# Minibinder interactions with ribulose-phosphate 3-epimerase

A protein surface built largely from loops mixes nonpolar side chains with charged groups and exposed backbone. A binder has to cover the nonpolar parts while replacing the hydrogen bonds to water that any buried polar group gives up. Such a site is the target here, on ribulose-phosphate 3-epimerase from Candidatus Uhrbacteria, and its partner is a helical minibinder of 64 residues. All structures and binding outcomes below are computed rather than measured.

Target sequence: MNEIIPTILVNSKQEFEKRLRIEEQLAPTIQIDILDGSLFPVVNWHDAEAVAQIETPVSFEIHLMVNNPLPIIAEWVAKVPNVKRAIIHAEIERPLGKIIEEIRTTHFIEAGVAINPETPIEEIHSILGELDVLTIMGVHPGINGAEFEGEYILDKIREAKNRAPELIIEVDGGITAELIPSLIKAGASRFALASAIFKAQNPQKAWQNLQKALQNPL

Starting binder sequence: SPTVALARRMAEANARGPPSPEQARRNEEIYALGRARVKELSDKPPLTREALQEIRELRLYAFM

The predicted pose of the binder on its target:
């Protein structure tokens, strides 16, 4: 089943809540982006205690663009029961397999790995069978509204699907309604995006167009 | 919930000492039930207050 996951990458609680109140009307699952400056040179607002105080019926996936994800995952899962999935980065200097196991068995949530555009599937070959989701970044992380990196990303999706036909493939960054049919054809089934909604003149209309692209693939 | 009751009893047993091999296998079964229940609740938004509370309890007993 194909799914769009609206994302939140903001610099304050006020911006977070504003974005959440819009996105919770659109989709049942929302991605929260977390950057602490350790893996990429960007820091955002990601206060788990504050998010826990905001009542919402949606589920969260947290996208951890950080070098040391386990302490942050433990805090978020303990404070925010809406969290159902954590996605870590393959480029961290920590043992991915052990971290994936801890996410799934200790925290009782789904575990995923994201790879940057320059990171080949080969670097995560040994853990593909342990993942609930593989996120293929369409742009470099932490750059809001960056352009999608073209046919290279489509080929990477195809390679991942060939190696693991049952793996859920998510694409994050630079997604437009026009790209969705080709991404589906390549093997992706989840689409994490924000700018296609919020940079549009009419966000509700933009959402409807994205949903049409999801329902009418090539 | 029946799954919470099982997880609570597991956590209480584990607090008394290291599990026997039979208890360790049963613990893995209860963890699998807990993971499946959390997934079932999380996959069916809207998440009610009751669903969120059950998820919170299942996760609590996994850490005891």
């Amino acid at each position: 089943m194909n799914e769009i996951i609206p994302t939140i990458l903001v610099n304050s609680k006020q911006e977070f809540e504003k974005r959440l109140r819009i996105e919770e009307q659109l989709a049942p699952t929302i991605q929260i982006d977390i950057l602490d400056g350790s893996l990429f040179p960007v820091v955002n607002w990601h206060d788990a205690e504050a998010v826990a105080q905001i009542e919402t019926p949606v589920s969260f996936e947290i996208h951890l663009m950080v070098n040391n994800p386990l302490p942050i995952i433990a805090e978020w899962v303990a404070k925010v029961p809406n969290v159902k999935r954590a996605i870590i980065h393959a480029e961290i200097e920590r043992p991915l397999g052990k971290i994936i196991e801890e996410i799934r068995t200790t925290h009782f949530i789904e575990a995923g790995v994201a790879i940057n555009p320059e990171t080949p599937i080969e670097e995560i070959h040994s853990i593909l069978g342990e993942l609930d989701v593989l996120t293929i970044m369409g742009v470099h992380p932490g750059i809001n509204g960056a352009e999608f990196e073209g046919e290279y990303i489509l080929d990477k999706i195809r390679e991942a699907k060939n190696r693991a036909p049952e793996l859920i493939i998510e694409v994050d960054g630079g997604i437009t309604a026009e790209l969705i049919p080709s991404l589906i054809k390549a093997g992706a089934s989840r689409f994490a995006l924000a700018s296609a909604i919020f940079k549009a003149q009419n966000p509700q209309k933009a959402w409807q167009n994205l949903q049409k692209a999801l329902q009418n693939p090539l | 919930s029946p799954t919470v009751a099982l997880a609570r009893r597991m956590a209480e047993a584990n607090a008394r000492g290291p599990p026997s091999p039979e208890q360790a296998r049963r613990n893995e079964e209860i963890y699998a039930l807990g993971r499946a229940r959390v997934k079932e609740l999380s996959d069916k938004p809207p998440l009610t207050r009751e669903a969120l509370q059950e998820i919170r309890e299942l996760r609590l007993y996994a850490f005891m």

Each variant is built on and compared with the baseline, the best design up to that point.

## Helices 2 and 3 and their connecting loop

R56Y/R59F replaces two arginines in binder helix 3 with aromatics. Arg56 rests against target Pro81, while Arg59 lies on target Val77 and hydrogen bonds to the backbone of Pro81 and Val83. The pair is expected to reduce affinity, and the variant cannot be placed reliably on the target. Phenylalanine cannot supply those hydrogen bonds, though either mutation could be responsible.

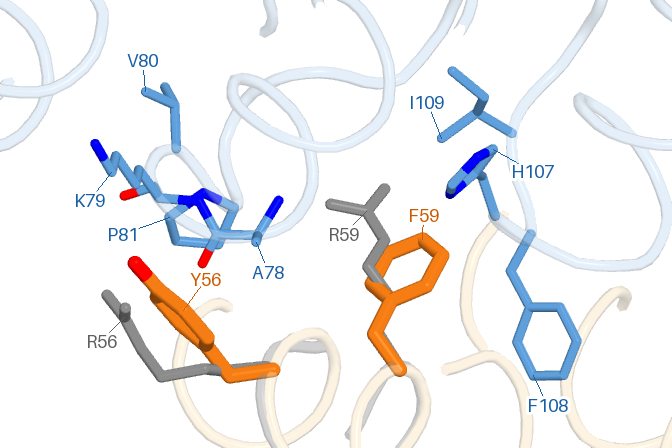
R56Y/R59F overlaid on the baseline pose, with old side chains gray, new ones orange, and target Ala78 to Pro81 and His107 to Ile109 blue. Each close-up shows one of several predicted models, with close polar atoms joined by dashes; only those that persist from model to model count as bonds in the text.

Y31D puts a carboxylate in binder helix 2, where Tyr31 leans on target Phe108. Affinity is expected to stay about the same, and the baseline is kept. The variant's binding geometry is uncertain, but the result suggests that the tyrosine ring brings little net benefit.

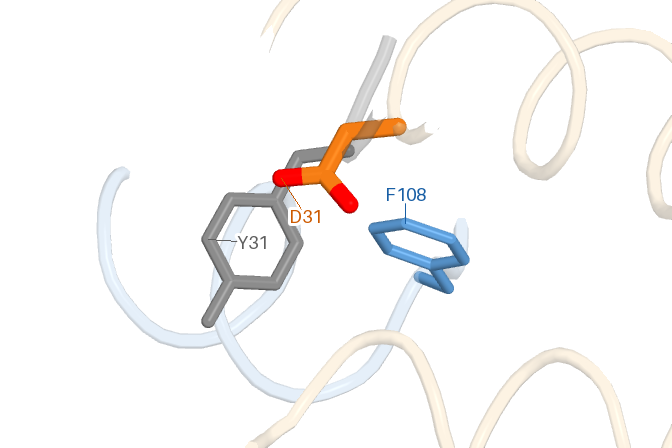
Y31D beside target Phe108.

R59Q changes only binder Arg59, the partner of target Val77 and the Pro81 and Val83 backbone. This mutation is expected to reduce affinity. No dependable pose emerges. Glutamine can donate hydrogen bonds, so arginine's longer reach or positive charge may be what matters.

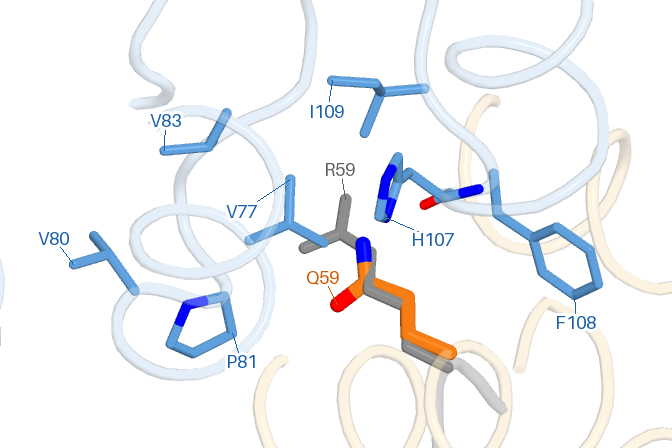
R59Q overlaid on the baseline pose, near target Val77, Pro81, Val83 and Phe108.

P46S/L52Y alters binder Pro46, a loop residue touching target Pro57, and binder Leu52, which meets target Pro81 and Asn82 from helix 3. Reduced affinity is expected, with no clear bound arrangement. Serine may loosen the loop or tyrosine may crowd its neighbors, and the effects cannot be separated.

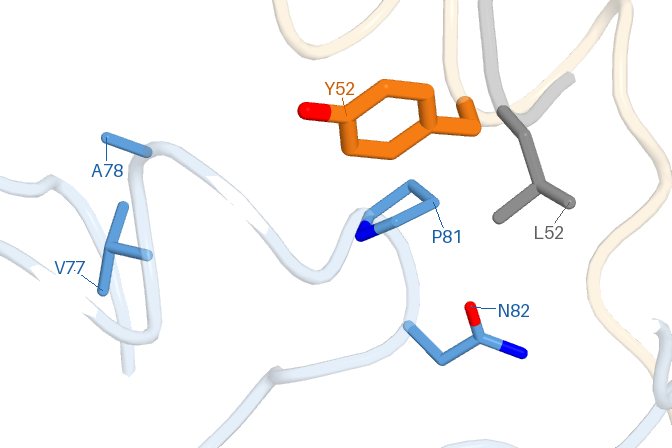
L52Y with target Val77, Ala78, Pro81 and Asn82.

V38Y/R59I enlarges binder Val38, on helix 2 against target Phe108, and removes the arginine that bonds to the backbone of target Pro81 and Val83. Together these are expected to reduce affinity. The pose is unresolved. Isoleucine's lack of side-chain donors is a plausible cause, although Tyr38 may also contribute.

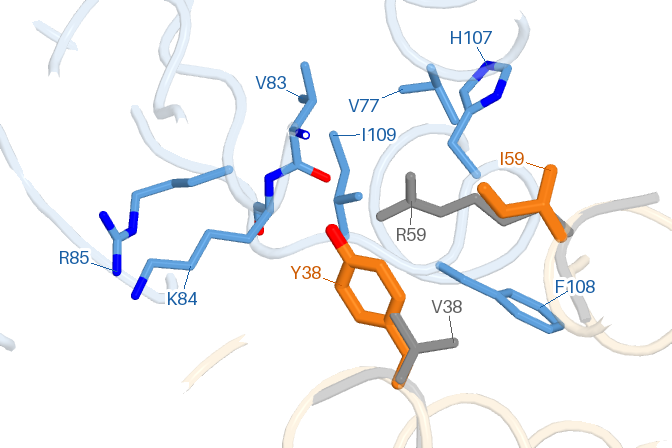
V38Y/R59I overlaid on the baseline pose, near target Val77, Val83, Lys84 and Phe108.

## The target surface from Thr106 to Phe108

F63K changes the end of binder helix 3, where Phe63 contacts target Thr106 and His107. It is expected to enhance affinity greatly and becomes the baseline. Lys63 touches only Thr106 and forms no salt bridge, so the contacts do not explain the gain. A flexible, charged side chain may suit this edge of the interface better than a hydrophobic ring.

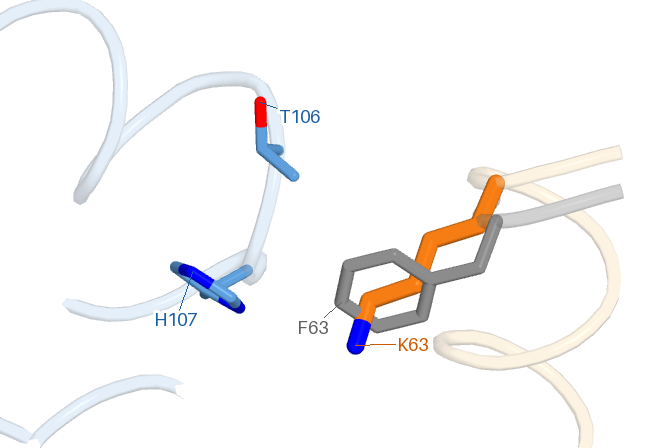
F63K next to target Thr106 and His107.

G34A adds a methyl group to binder helix 2, where Gly34 only grazes target Phe108. The addition is expected to reduce affinity. Ala34 now sits against the ring, but binder Leu47 loses contact with target Ser59. Even this little extra bulk may shift the way the binder sits.

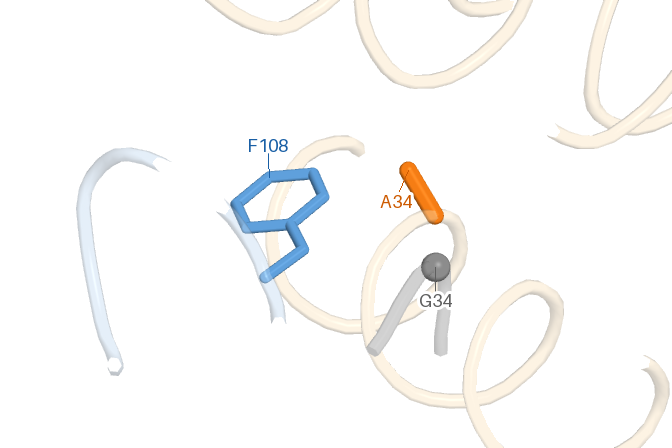
G34A facing target Phe108.

## Around target Pro81, Pro57 and Phe108

In R56F, the binder arginine lying against target Pro81 becomes phenylalanine. Sharply reduced affinity is expected, and no trustworthy pose is found. Aromatic rings often stack well on proline, but this position seems to prefer arginine's flexibility or charge, which also fits R56Y/R59F.

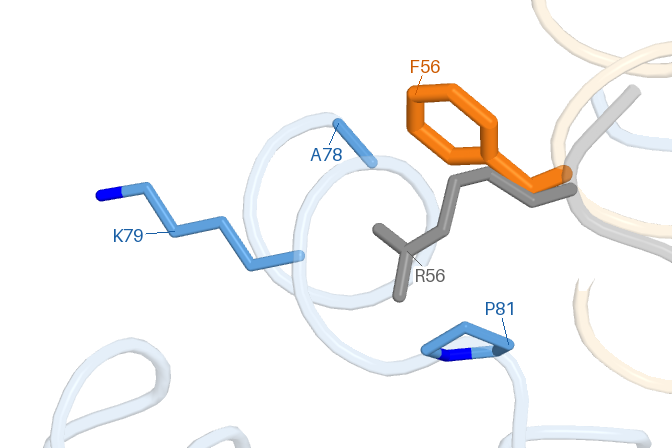
R56F with target Ala78, Lys79 and Pro81.

L47S shortens a binder loop residue that nestles among target Pro57, Ser59 and Asn82 and makes a main-chain hydrogen bond with the Pro57 backbone. The mutation is expected to reduce affinity severely, leaving the binding mode uncertain. Serine has the same backbone groups, so the likely loss is the nonpolar bulk that holds the loop in place.

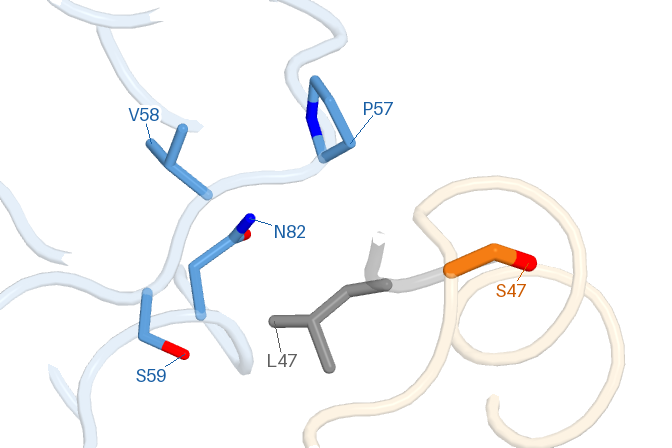
L47S overlaid on the baseline pose, with target Pro57, Val58, Ser59 and Asn82.

Y31L trades the binder tyrosine on target Phe108 for a smaller aliphatic side chain. This variant is expected to enhance affinity, and the baseline now carries Y31L/F63K. Leu31 only brushes Phe108, while binder Lys63 gains contact with target His107. The benefit may come from a small repositioning or from leucine's preference for helices.

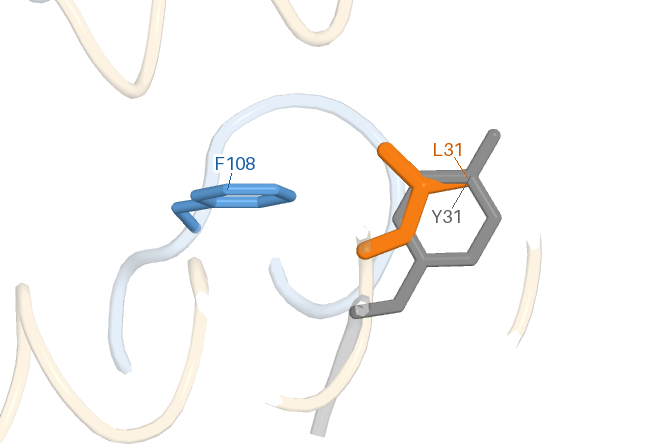
Y31L beside target Phe108.

## The flanks at target Glu55 and Phe108

R49Y replaces binder Arg49, a helix 3 residue that lies along target Glu55 and forms a salt bridge with it. A large reduction in affinity is expected. Tyr49 finds no lasting contact with the target, which points to the lost charge pair as the cause.

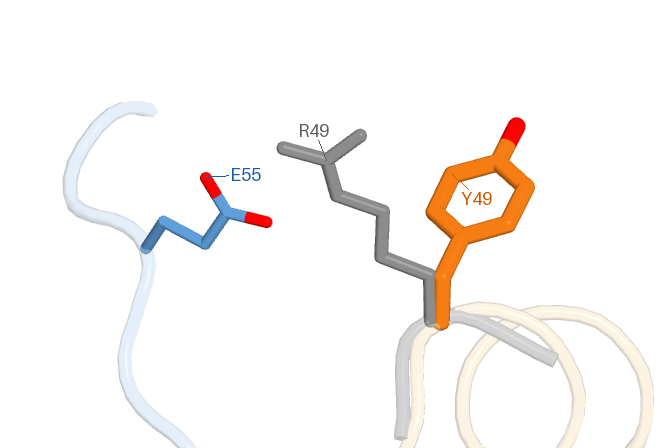
R49Y near target Glu55.

V38N introduces an amide where binder Val38 meets target Phe108. It is expected to reduce affinity substantially. Asn38 still touches Phe108 and adds a hydrogen bond to its backbone, but binder Ser42 separates from target Lys84, and binder Leu47 from target Ser59 and Asn82. The new bond probably cannot repay that lost packing and the cost of stripping water from the amide.

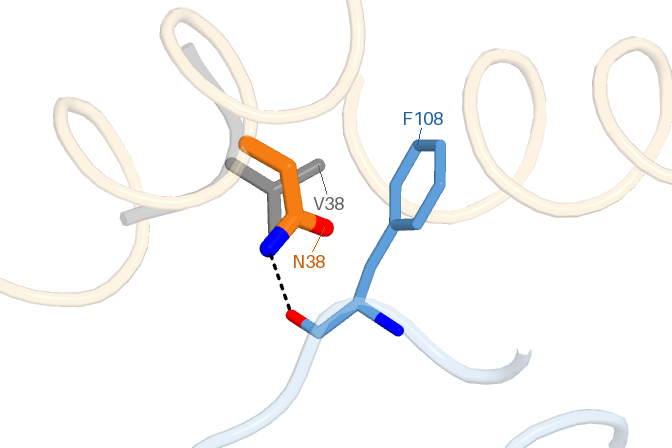
V38N alongside target Phe108.

## The patch around target Ser59 and Asn82

S42F/L47M changes binder Ser42, on helix 2, which touches target Lys84 and has a backbone hydrogen bond to Ser59, together with binder Leu47, seated on target Pro57, Ser59 and Asn82. Enhanced affinity is expected, and both mutations join the baseline.

Phe42 spreads across target Ser59, Asn82, Val83 and Lys84, while Met47 keeps the backbone bond to Pro57 and lies against Pro57 and Ser59. Binder Leu31 also settles onto target Phe108. Binder Pro46 leaves target Pro57, and target Glu110 loses both its salt bridge with binder Lys39 and its closeness to the like-charged binder Asp43. The ring's broad coverage is a plausible explanation, but neither mutation is tested alone.

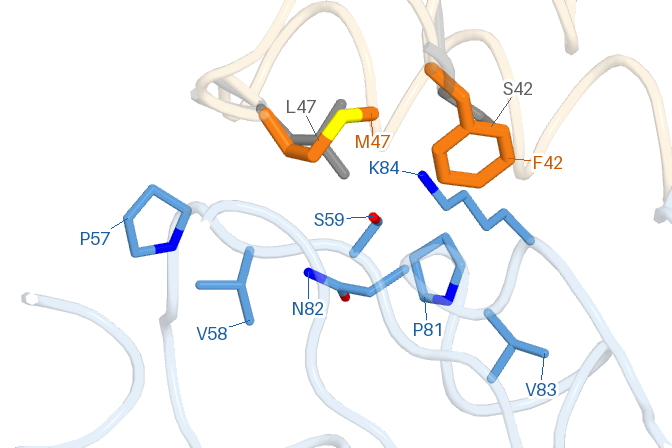
S42F/L47M among target Pro57 to Ser59 and Pro81 to Lys84.

L52A trims the binder leucine that covers target Pro81 and Asn82. The shorter side chain is expected to reduce affinity. Ala52 reaches only Pro81, and binder Met47 loses target Ser59. Binder Pro46 and Ile55 pick up contacts with target Pro57 and Pro81, respectively, but apparently cannot make up for the missing bulk.

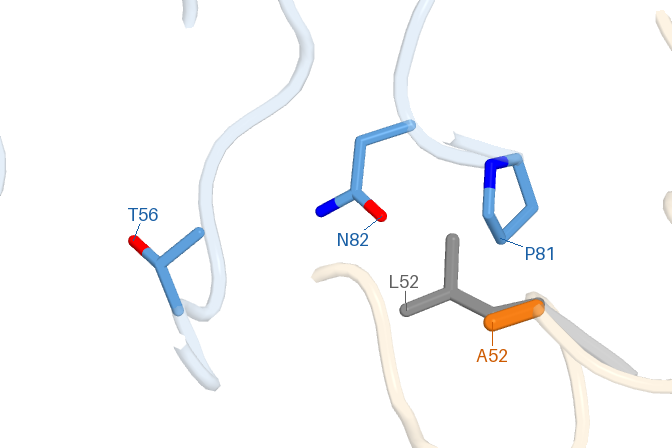
L52A with target Thr56, Pro81 and Asn82.

## The end of helix 3 and its neighbors

V38A/K63F shrinks binder Val38, now in only glancing contact with target Phe108, and restores phenylalanine in place of binder Lys63, which has no persistent partner in this baseline. The combination is expected to reduce affinity. Ala38 makes no stable contact, Phe63 meets target Thr106, and binder Arg59 loses its packing against target Phe108. The result agrees with the earlier preference for lysine, though V38A may share the cost.

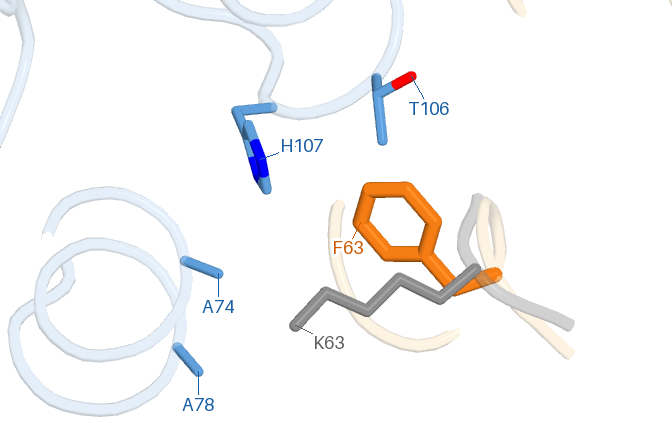
K63F near target Ala74, Ala78, Thr106 and His107.

M47L/R59N restores leucine where binder Met47 contacts target Pro57 and Ser59. It also shortens binder Arg59, which here lies against target Val77 and Phe108 and bonds to the backbone of Pro81, Val83 and His107. The variant is expected to reduce affinity greatly and has no well-defined pose. Asparagine is probably too short to span those backbone groups, in line with the other Arg59 replacements, but the effect of M47L is not isolated.

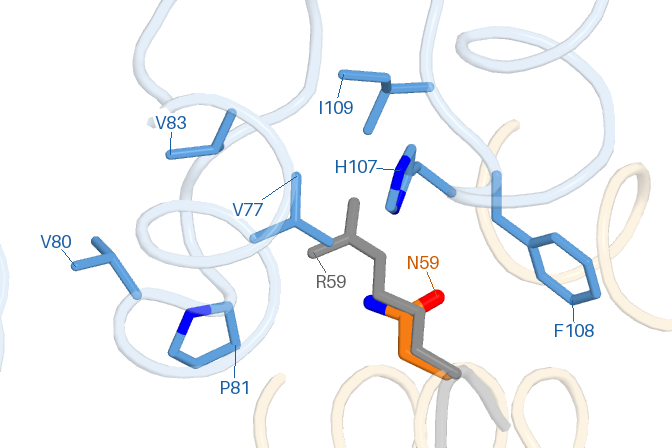
R59N overlaid on the baseline pose, with target Val77, Pro81, Val83, His107 and Phe108.

## The interface as a whole

The best design carries Y31L/S42F/L47M/F63K, a combination expected to enhance affinity greatly over the starting binder.

Final binder sequence: SPTVALARRMAEANARGPPSPEQARRNEEILALGRARVKELFDKPPMTREALQEIRELRLYAKM

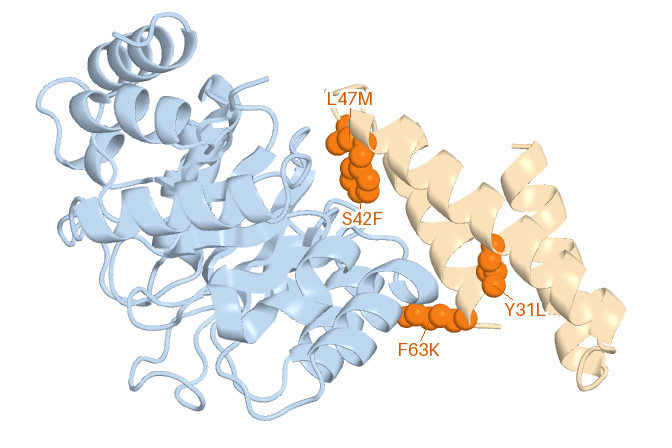
The final complex, with the target pale blue, the binder pale orange and side chains that differ from the start as orange spheres.

The predictions favor a binder with arginines along helix 3: Arg49 to pair with target Glu55, Arg56 to lie on target Pro81, and Arg59 to reach the target backbone at Pro81, Val83 and His107. They also favor sizable nonpolar side chains over the target's Pro57 to Ser59 and Pro81 to Lys84 segments, supplied by binder Leu52 and the Phe42 and Met47 pair. Binder Leu31, Arg35 and Ala62 border target Phe108, although the last two are never varied. Nearby on the binder, the preferred residues are glycine at 34, valine at 38 and lysine over phenylalanine at 63.

The changes to avoid, by the same predictions, are aromatics at binder positions 49 and 56, neutral replacements for Arg59, small side chains at 47 and 52, added bulk at 34 and an amide at 38. A new contact or hydrogen bond beside target Phe108 is not enough to improve predicted affinity, and needs weighing against packing lost elsewhere.